Designing a minibinder against a type III secretion system chaperone

The target was a type III secretion system chaperone from Pseudochelatococcus lubricantis.

Target sequence: MSTLADPTFLFSEFGRKLGLPDLKLDDNNAIRLTFDDIVIDAQYDPDKRHLILLSVIGNLPAAVDTERYANLLEVNLAGLLVGTGAIGLDRQENRLIYADHLSFEGLEQAAFEEFFRQSVNVAEAWRNLISSREFTADARPDAVSAGEQLASLRV

The starting design was an 89-residue minibinder built from helices and strands. It had no reliably predicted way of sitting on the target.

Starting sequence: SDKEEFKKKVQEAYAEAFKALSEGNLDGISVSLEVPSKKDPSKKRTVSLRINLERVALLLKDADDKTKAVKALFDRVLPFALAFFDAVR

A model of the two together, with the target as the first chain:
Amino acid sequence: MSTLADPTFLFSEFGRKLGLPDLKLDDNNAIRLTFDDIVIDAQYDPDKRHLILLSVIGNLPAAVDTERYANLLEVNLAGLLVGTGAIGLDRQENRLIYADHLSFEGLEQAAFEEFFRQSVNVAEAWRNLISSREFTADARPDAVSAGEQLASLRV
Amino acid sequence: SDKEEFKKKVQEAYAEAFKALSEGNLDGISVSLEVPSKKDPSKKRTVSLRINLERVALLLKDADDKTKAVKALFDRVLPFALAFFDAVR
């Protein structure tokens, strides 16, 4: 009995449910899908039998300091508790990219489709995080700014 | 608010996770809340998040103080969970 999931069939059935006829990998085993503002780039590796997923979630603010990177890395680690993907930094383009992968070993259609749905939600969550007021603020307040906050509370 | 209720459910999952880990139960913990859709309040959306306890156990394998380590990890889950709530609803 074959255990091989067929990417042609999986994408075709997925496309049928999305109203996208002839959804298929291109000649480089790649595909681009867009869900509202979220762009998903995926590429299938037939030798390793897995799909790599990438989604650009945004650019870092110009004034990102070491503390902001540390916080981002801490949340990234916590993301492993709720999923399999993670973010990385593309230094040349100064952008954050969400990456995940999906093994095709024993993969069922429902799990294939859920992977894309979940990936879109997680990418959007990352976008919301890096767009939040707390993350987009200028470099962390210096000691003078922190002292001024405490002094105003005492007044 | 629905966001504060979801936050409380995530925080309650901390205690549930600790109990499950102490019992060797790694089946994971789901947190969910049904809320009015942000785009169309006349419709309902279920926001659901599953915490992978196998990975929690792996990350804590060599921790000196596992209770402190579990809490620290789950405190980092919370901001992600709230951003996820906003994205899904």

All structures and binding changes here were computed, not measured. Each step made a few swaps in the binder and compared the result with the reference, meaning the best design up to that point.

1. Carrying A15E, R55K and P79I, the binder was predicted to far outperform the starting design, and it became the reference. It now had a defined pose. Lys55, in its second helix, hydrogen-bonded to the backbone of target Leu80 and Gly83 and lay against Leu81. Ile79, in the third helix, packed against target Val75 and Leu153, while Glu15, in the first, made no lasting contact. Replacing proline may have both steadied the helix and supplied a hydrophobic anchor, but no swap could be credited alone.

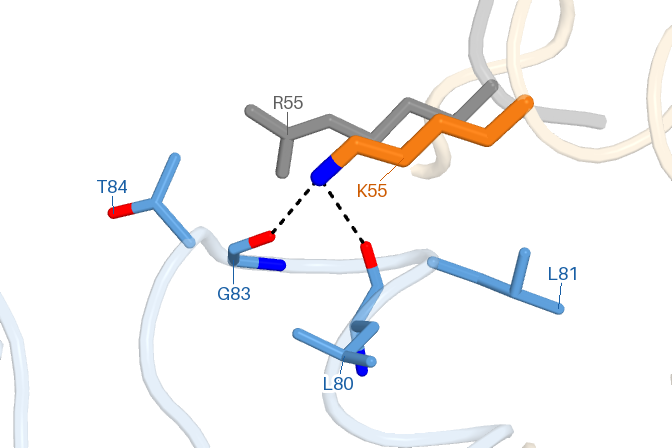
R55K beside target Leu80, Leu81, Gly83 and Thr84, with the old side chain gray, the new one orange and target residues blue, as in all close-ups. The close-ups each come from a single predicted structure, whose polar contacts are dashed; the text counts only contacts that most of the models share.

2. Per the model, R50Y with I51W lowered affinity sharply, so the reference stood. Arg50 and Ile51, in the binder's second strand, had only grazed target Leu81 and Val82, and the variant could not be placed with confidence. Bulky aromatic rings may have crowded the interface or disturbed the binder's fold.

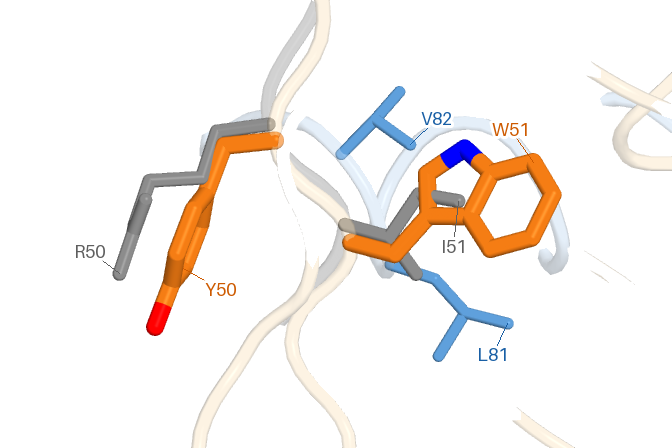
R50Y and I51W with target Leu81 and Val82.

3. The R76Q, L78F and F84L variant was expected to bind about as tightly as the reference, and was not kept. All three swaps lay in the third helix, and the pose shifted. Gln76 still touched target Glu74, giving up arginine's salt bridge to it but also a like-charge encounter with target Arg154, effects that may have cancelled. Leu84 retained phenylalanine's packing against target Asn121 and Val122, though not Gln118. Neither residue at position 78 engaged the target steadily.

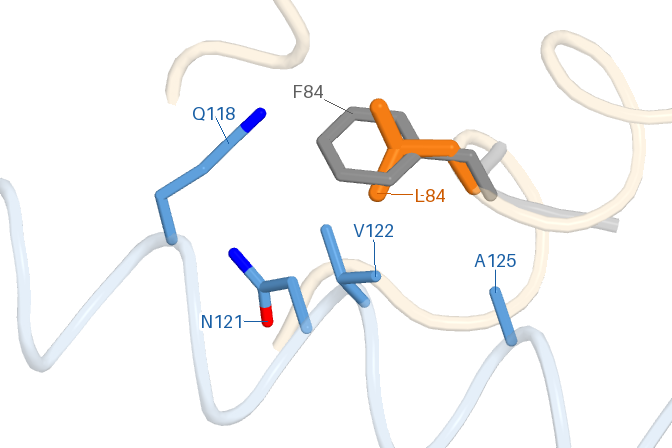
F84L with target Gln118, Asn121, Val122 and Ala125.

4. With K55E and V56L in its second helix, the binder underperformed the reference in the prediction, and both swaps were dropped. Leu56 met target Leu81 as valine had. Glu55 rested against target Leu80 but lost lysine's backbone hydrogen bonds, a plausible cost because a carboxylate cannot donate to carbonyl oxygens. Elsewhere, new hydrogen bonds from binder Asn52 and Arg76 came alongside reduced packing by Leu73, Ile79 and Phe80.

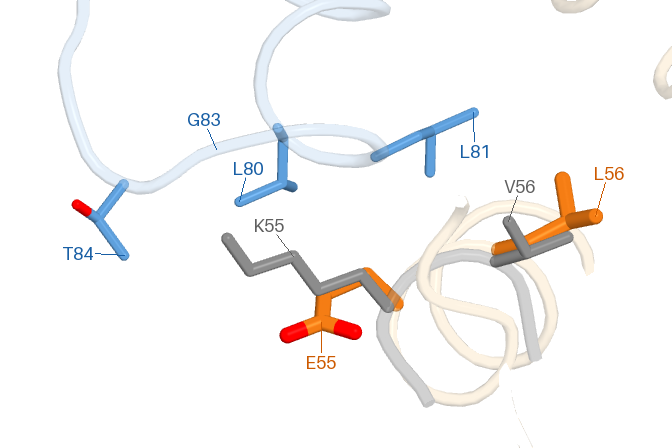
K55E and V56L with target Leu80, Leu81, Gly83 and Thr84.

5. According to the model, L49I and F84V probably did little to affinity, leaving the reference unchanged. Ile49, in the second strand, covered target Val82 just as leucine had. The smaller Val84 gave up phenylalanine's contacts with target Gln118, Asn121 and Val122 and merely brushed Ala125. An aromatic ring therefore seemed dispensable there.

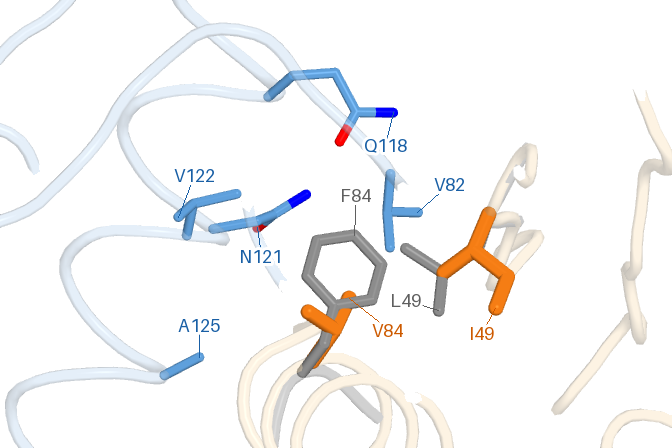
L49I and F84V with target Val82, Gln118, Asn121, Val122 and Ala125.

6. The D86K and A87R variant was predicted to bind far less tightly than the reference, and was discarded. Late in the third helix, Asp86 had scarcely reached target Asn128, while Ala87 had nestled against Asn121, Glu124 and Ala125. No reliable pose remained. Arginine might have paired with target Glu124, but a site suited to a methyl group perhaps had no room for it. The charge reversal at position 86 could also have contributed.

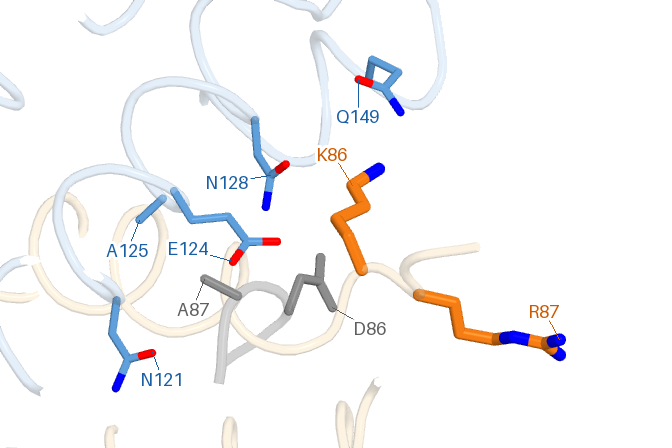
D86K and A87R, overlaid on the reference pose, with target Asn121, Glu124, Ala125 and Asn128.

7. Bearing D75P, R76G and F84L, the binder outperformed the reference in the model and replaced it. The pose shifted, and Pro75 packed against target Leu150 and Arg154, where aspartate had made no steady contact. Gly76 lost the salt bridge to target Glu74 but also the like-charge approach to Arg154. Leu84 stayed against target Asn121 and Val122, and binder Arg89 gained a salt bridge to Glu124. Since F84L had also appeared in the neutral step 3, the proline and glycine were likelier sources of the gain.

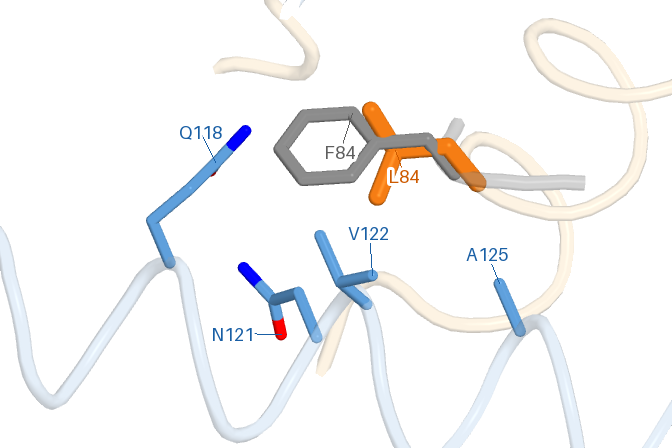
F84L with target Gln118, Asn121, Val122 and Ala125.

8. Per the model, S30N, L58A and V70L together cut affinity steeply, so the reference held. Positions 30, in the first strand, and 58, in the second helix, had no steady target contact before or after. Leu70, in the third helix, newly reached target Leu81, while binder Lys55 lost its backbone hydrogen bonds and moved its packing from Leu81 to Leu80. Trimming Leu58 may have loosened the helix presenting that lysine, though the swaps were not separated.

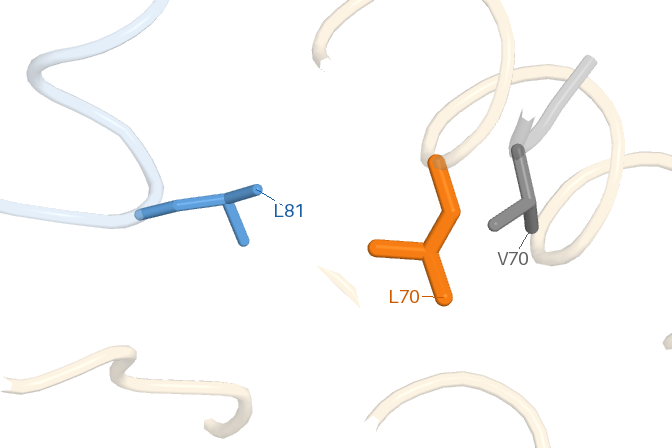
V70L with target Leu81.

9. The A72L, L84A and A87E variant was expected to bind much less tightly than the reference, and was set aside. It had no dependable pose. Within the third helix, Ala72 had only skimmed target Glu74, Leu84 had packed against Asn121 and Val122, and Ala87 against Glu124 and Ala125. Alanine at 84 probably left a gap, while glutamate at 87 would have brought bulk and like charge beside target Glu124.

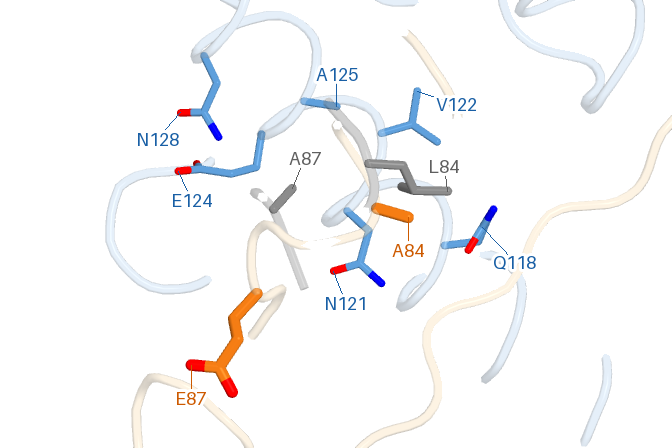
L84A and A87E, overlaid on the reference pose, with target Asn121, Val122, Glu124 and Ala125.

10. With N52G, P75A and L78G, the binder fell far short of the reference in the prediction, and none was retained. Gly52, in a loop, preserved asparagine's backbone-to-backbone hydrogen bond with target Leu81. Ala75 lost proline's packing against target Leu150 and Arg154. Position 78 still made no steady contact, but glycine may have weakened the third helix. Farther along, binder Leu84 traded target Val122 for Ala125, and the Arg89 salt bridge disappeared.

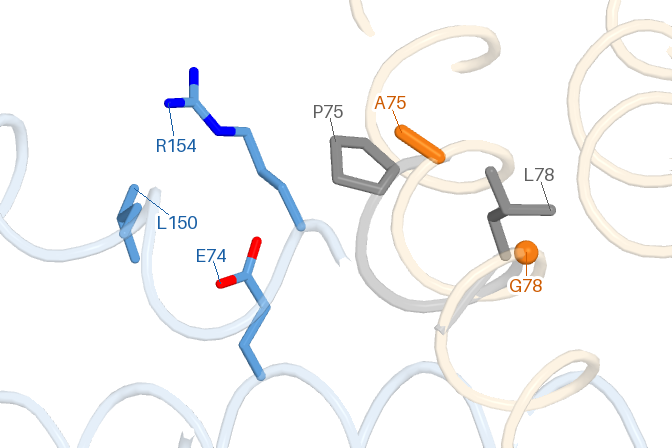
P75A and L78G with target Glu74, Leu150 and Arg154.

11. In the model, F18Q, K68E and L73I left affinity about the same, and the reference stayed. Positions 18 and 68, in the first and third helices, had no persistent target contact either way. Ile73 only grazed target Leu81, which leucine had packed against, while binder Tyr14 picked up target Val155. The contact from position 73 was apparently minor or replaceable.

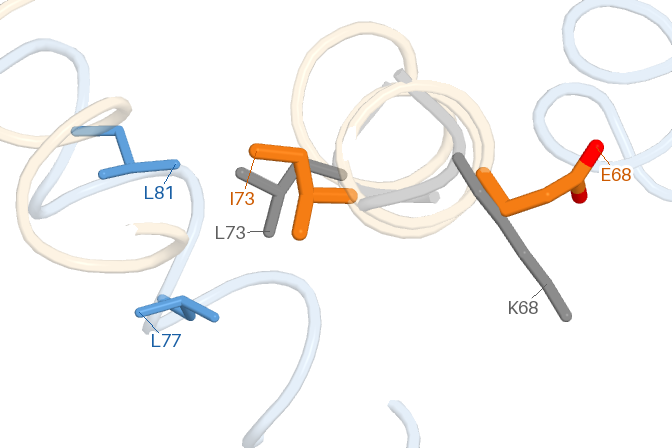
L73I and K68E with target Leu77 and Leu81.

12. The T67E and V70L variant was predicted to bind more tightly than the reference, and took its place. Neither third-helix position touched the target steadily, before or after. Elsewhere, the backbone of binder Ser48 gained a hydrogen bond to target Gln118, and Arg89 lost its salt bridge. The contacts did not clearly explain the gain, although glutamate and leucine both favor helices more than the residues they replaced. V70L alone was thus an unlikely cause of the loss in step 8.

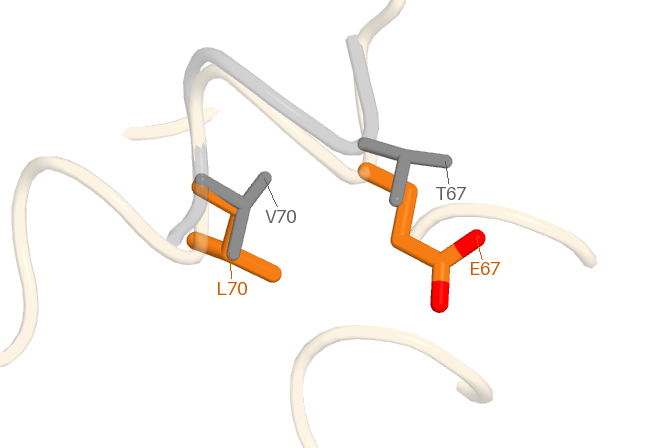
T67E and V70L, with no target residue near enough to draw.

13. Carrying P75Q and F80E in its third helix, the binder badly underperformed the reference in the model, and was rejected. It no longer settled into a trustworthy pose. Pro75 had by then only brushed target Glu74 and Arg154, whereas Phe80 had sat among target Val75, Gly79, Val82, Val122 and Trp126. Putting a charge into that hydrophobic pocket was the likelier culprit.

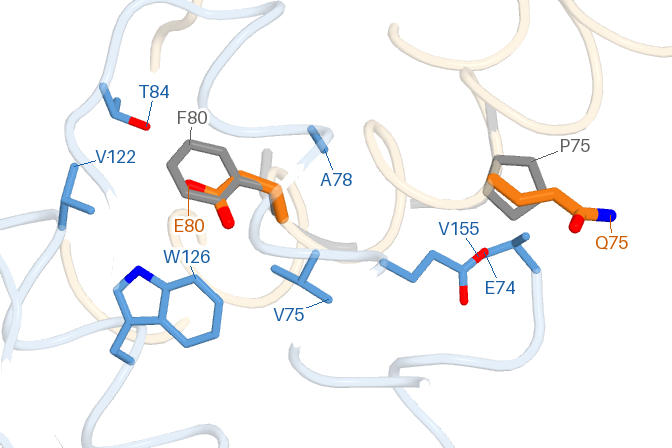
F80E and P75Q with target Glu74, Val75, Ala78, Val122 and Trp126.

14. Per the model, R50A with I79E lowered affinity, so the reference remained. Ala50, like arginine, made only glancing contact near target Leu81 and Val82. The pose shifted, and Glu79 left isoleucine's partners, target Val75 and Leu153, to lie against Leu129 and form a salt bridge with Arg133. The ion pair seemingly did not repay the lost hydrophobic packing.

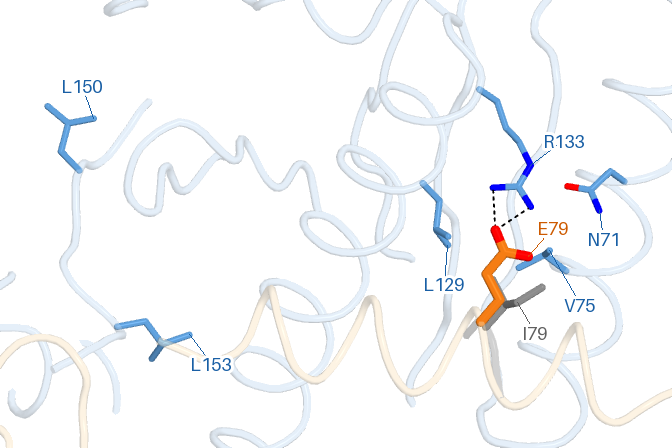
I79E with target Val75, Leu129, Arg133 and Leu153.

15. The R50F, A83M and L84I variant was expected to bind far less tightly than the reference, and was not adopted. Phe50 touched the target as lightly as arginine had. Met83 added target Val75 and Trp126 to alanine's partners, Ala125 and Leu129, while Ile84 kept Val122 but lost Asn121. Binder Arg89 regained its salt bridge, but Ser48 lost its hydrogen bond, and Ile79 and Ala87 lost packing. Methionine may have wedged the third helix away from its seat, though the other swaps could have shared the blame.

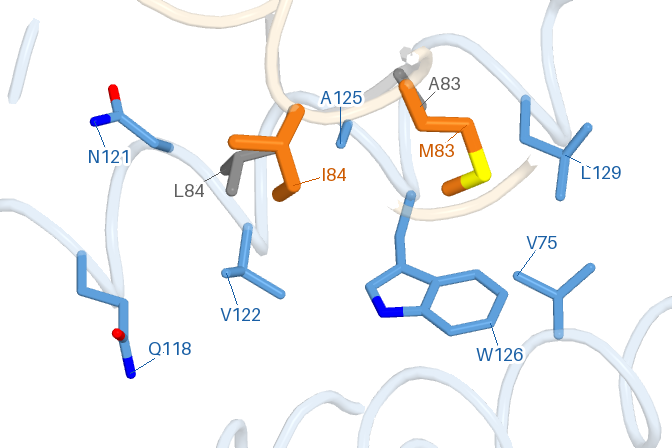
A83M and L84I with target Val75, Asn121, Val122, Ala125, Trp126 and Leu129.

The best design was that of step 12, carrying A15E, R55K, T67E, V70L, D75P, R76G, P79I and F84L. It had a confidently modelled interface and was predicted to bind far better than the start.

Final sequence: SDKEEFKKKVQEAYEEAFKALSEGNLDGISVSLEVPSKKDPSKKRTVSLRINLEKVALLLKDADDKEKALKALFPGVLIFALALFDAVR

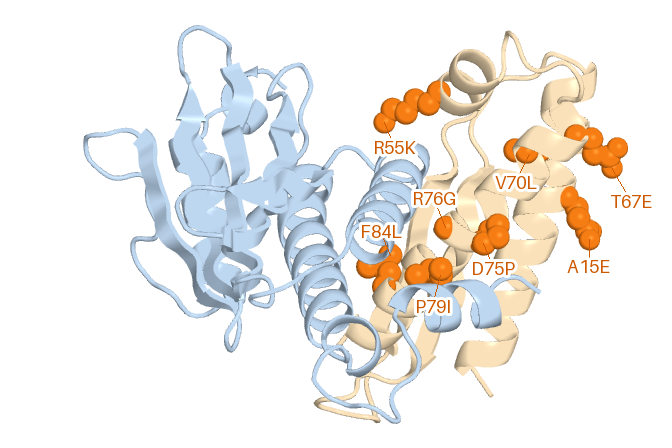
The whole final complex, with the target pale blue, the binder pale orange and side chains that differ from the start as orange spheres.

The predictions favored a binder that laid a hydrophobic helix face across the target's helices. Phe80 filled the pocket around target Val75, Val82, Val122 and Trp126, and Ile79 covered Val75 and Leu153. Small alanines at binder positions 83 and 87 fitted against target Ala125, while position 84 accepted leucine, phenylalanine or valine. Pro75 and Gly76 were favored together.

Around target Leu81, the predictions favored nonpolar packing from binder Val56 and Leu59, with Leu49 or isoleucine on neighboring Val82. Lys55 served as a hydrogen-bond donor to the target backbone. Backbone hydrogen bonds from binder Ser48 and Asn52, and a salt bridge from Lys39 to target Asp36, completed the polar contacts.

Although always tested alongside other swaps, the changes the predictions disfavored were acidic residues at binder positions 55, 79 and 80, long side chains at 83 and 87, aromatics at 50 and 51, and trimming Leu58, Leu78 or Leu84 to alanine or glycine. Added contacts or salt bridges did not help when the central packing suffered.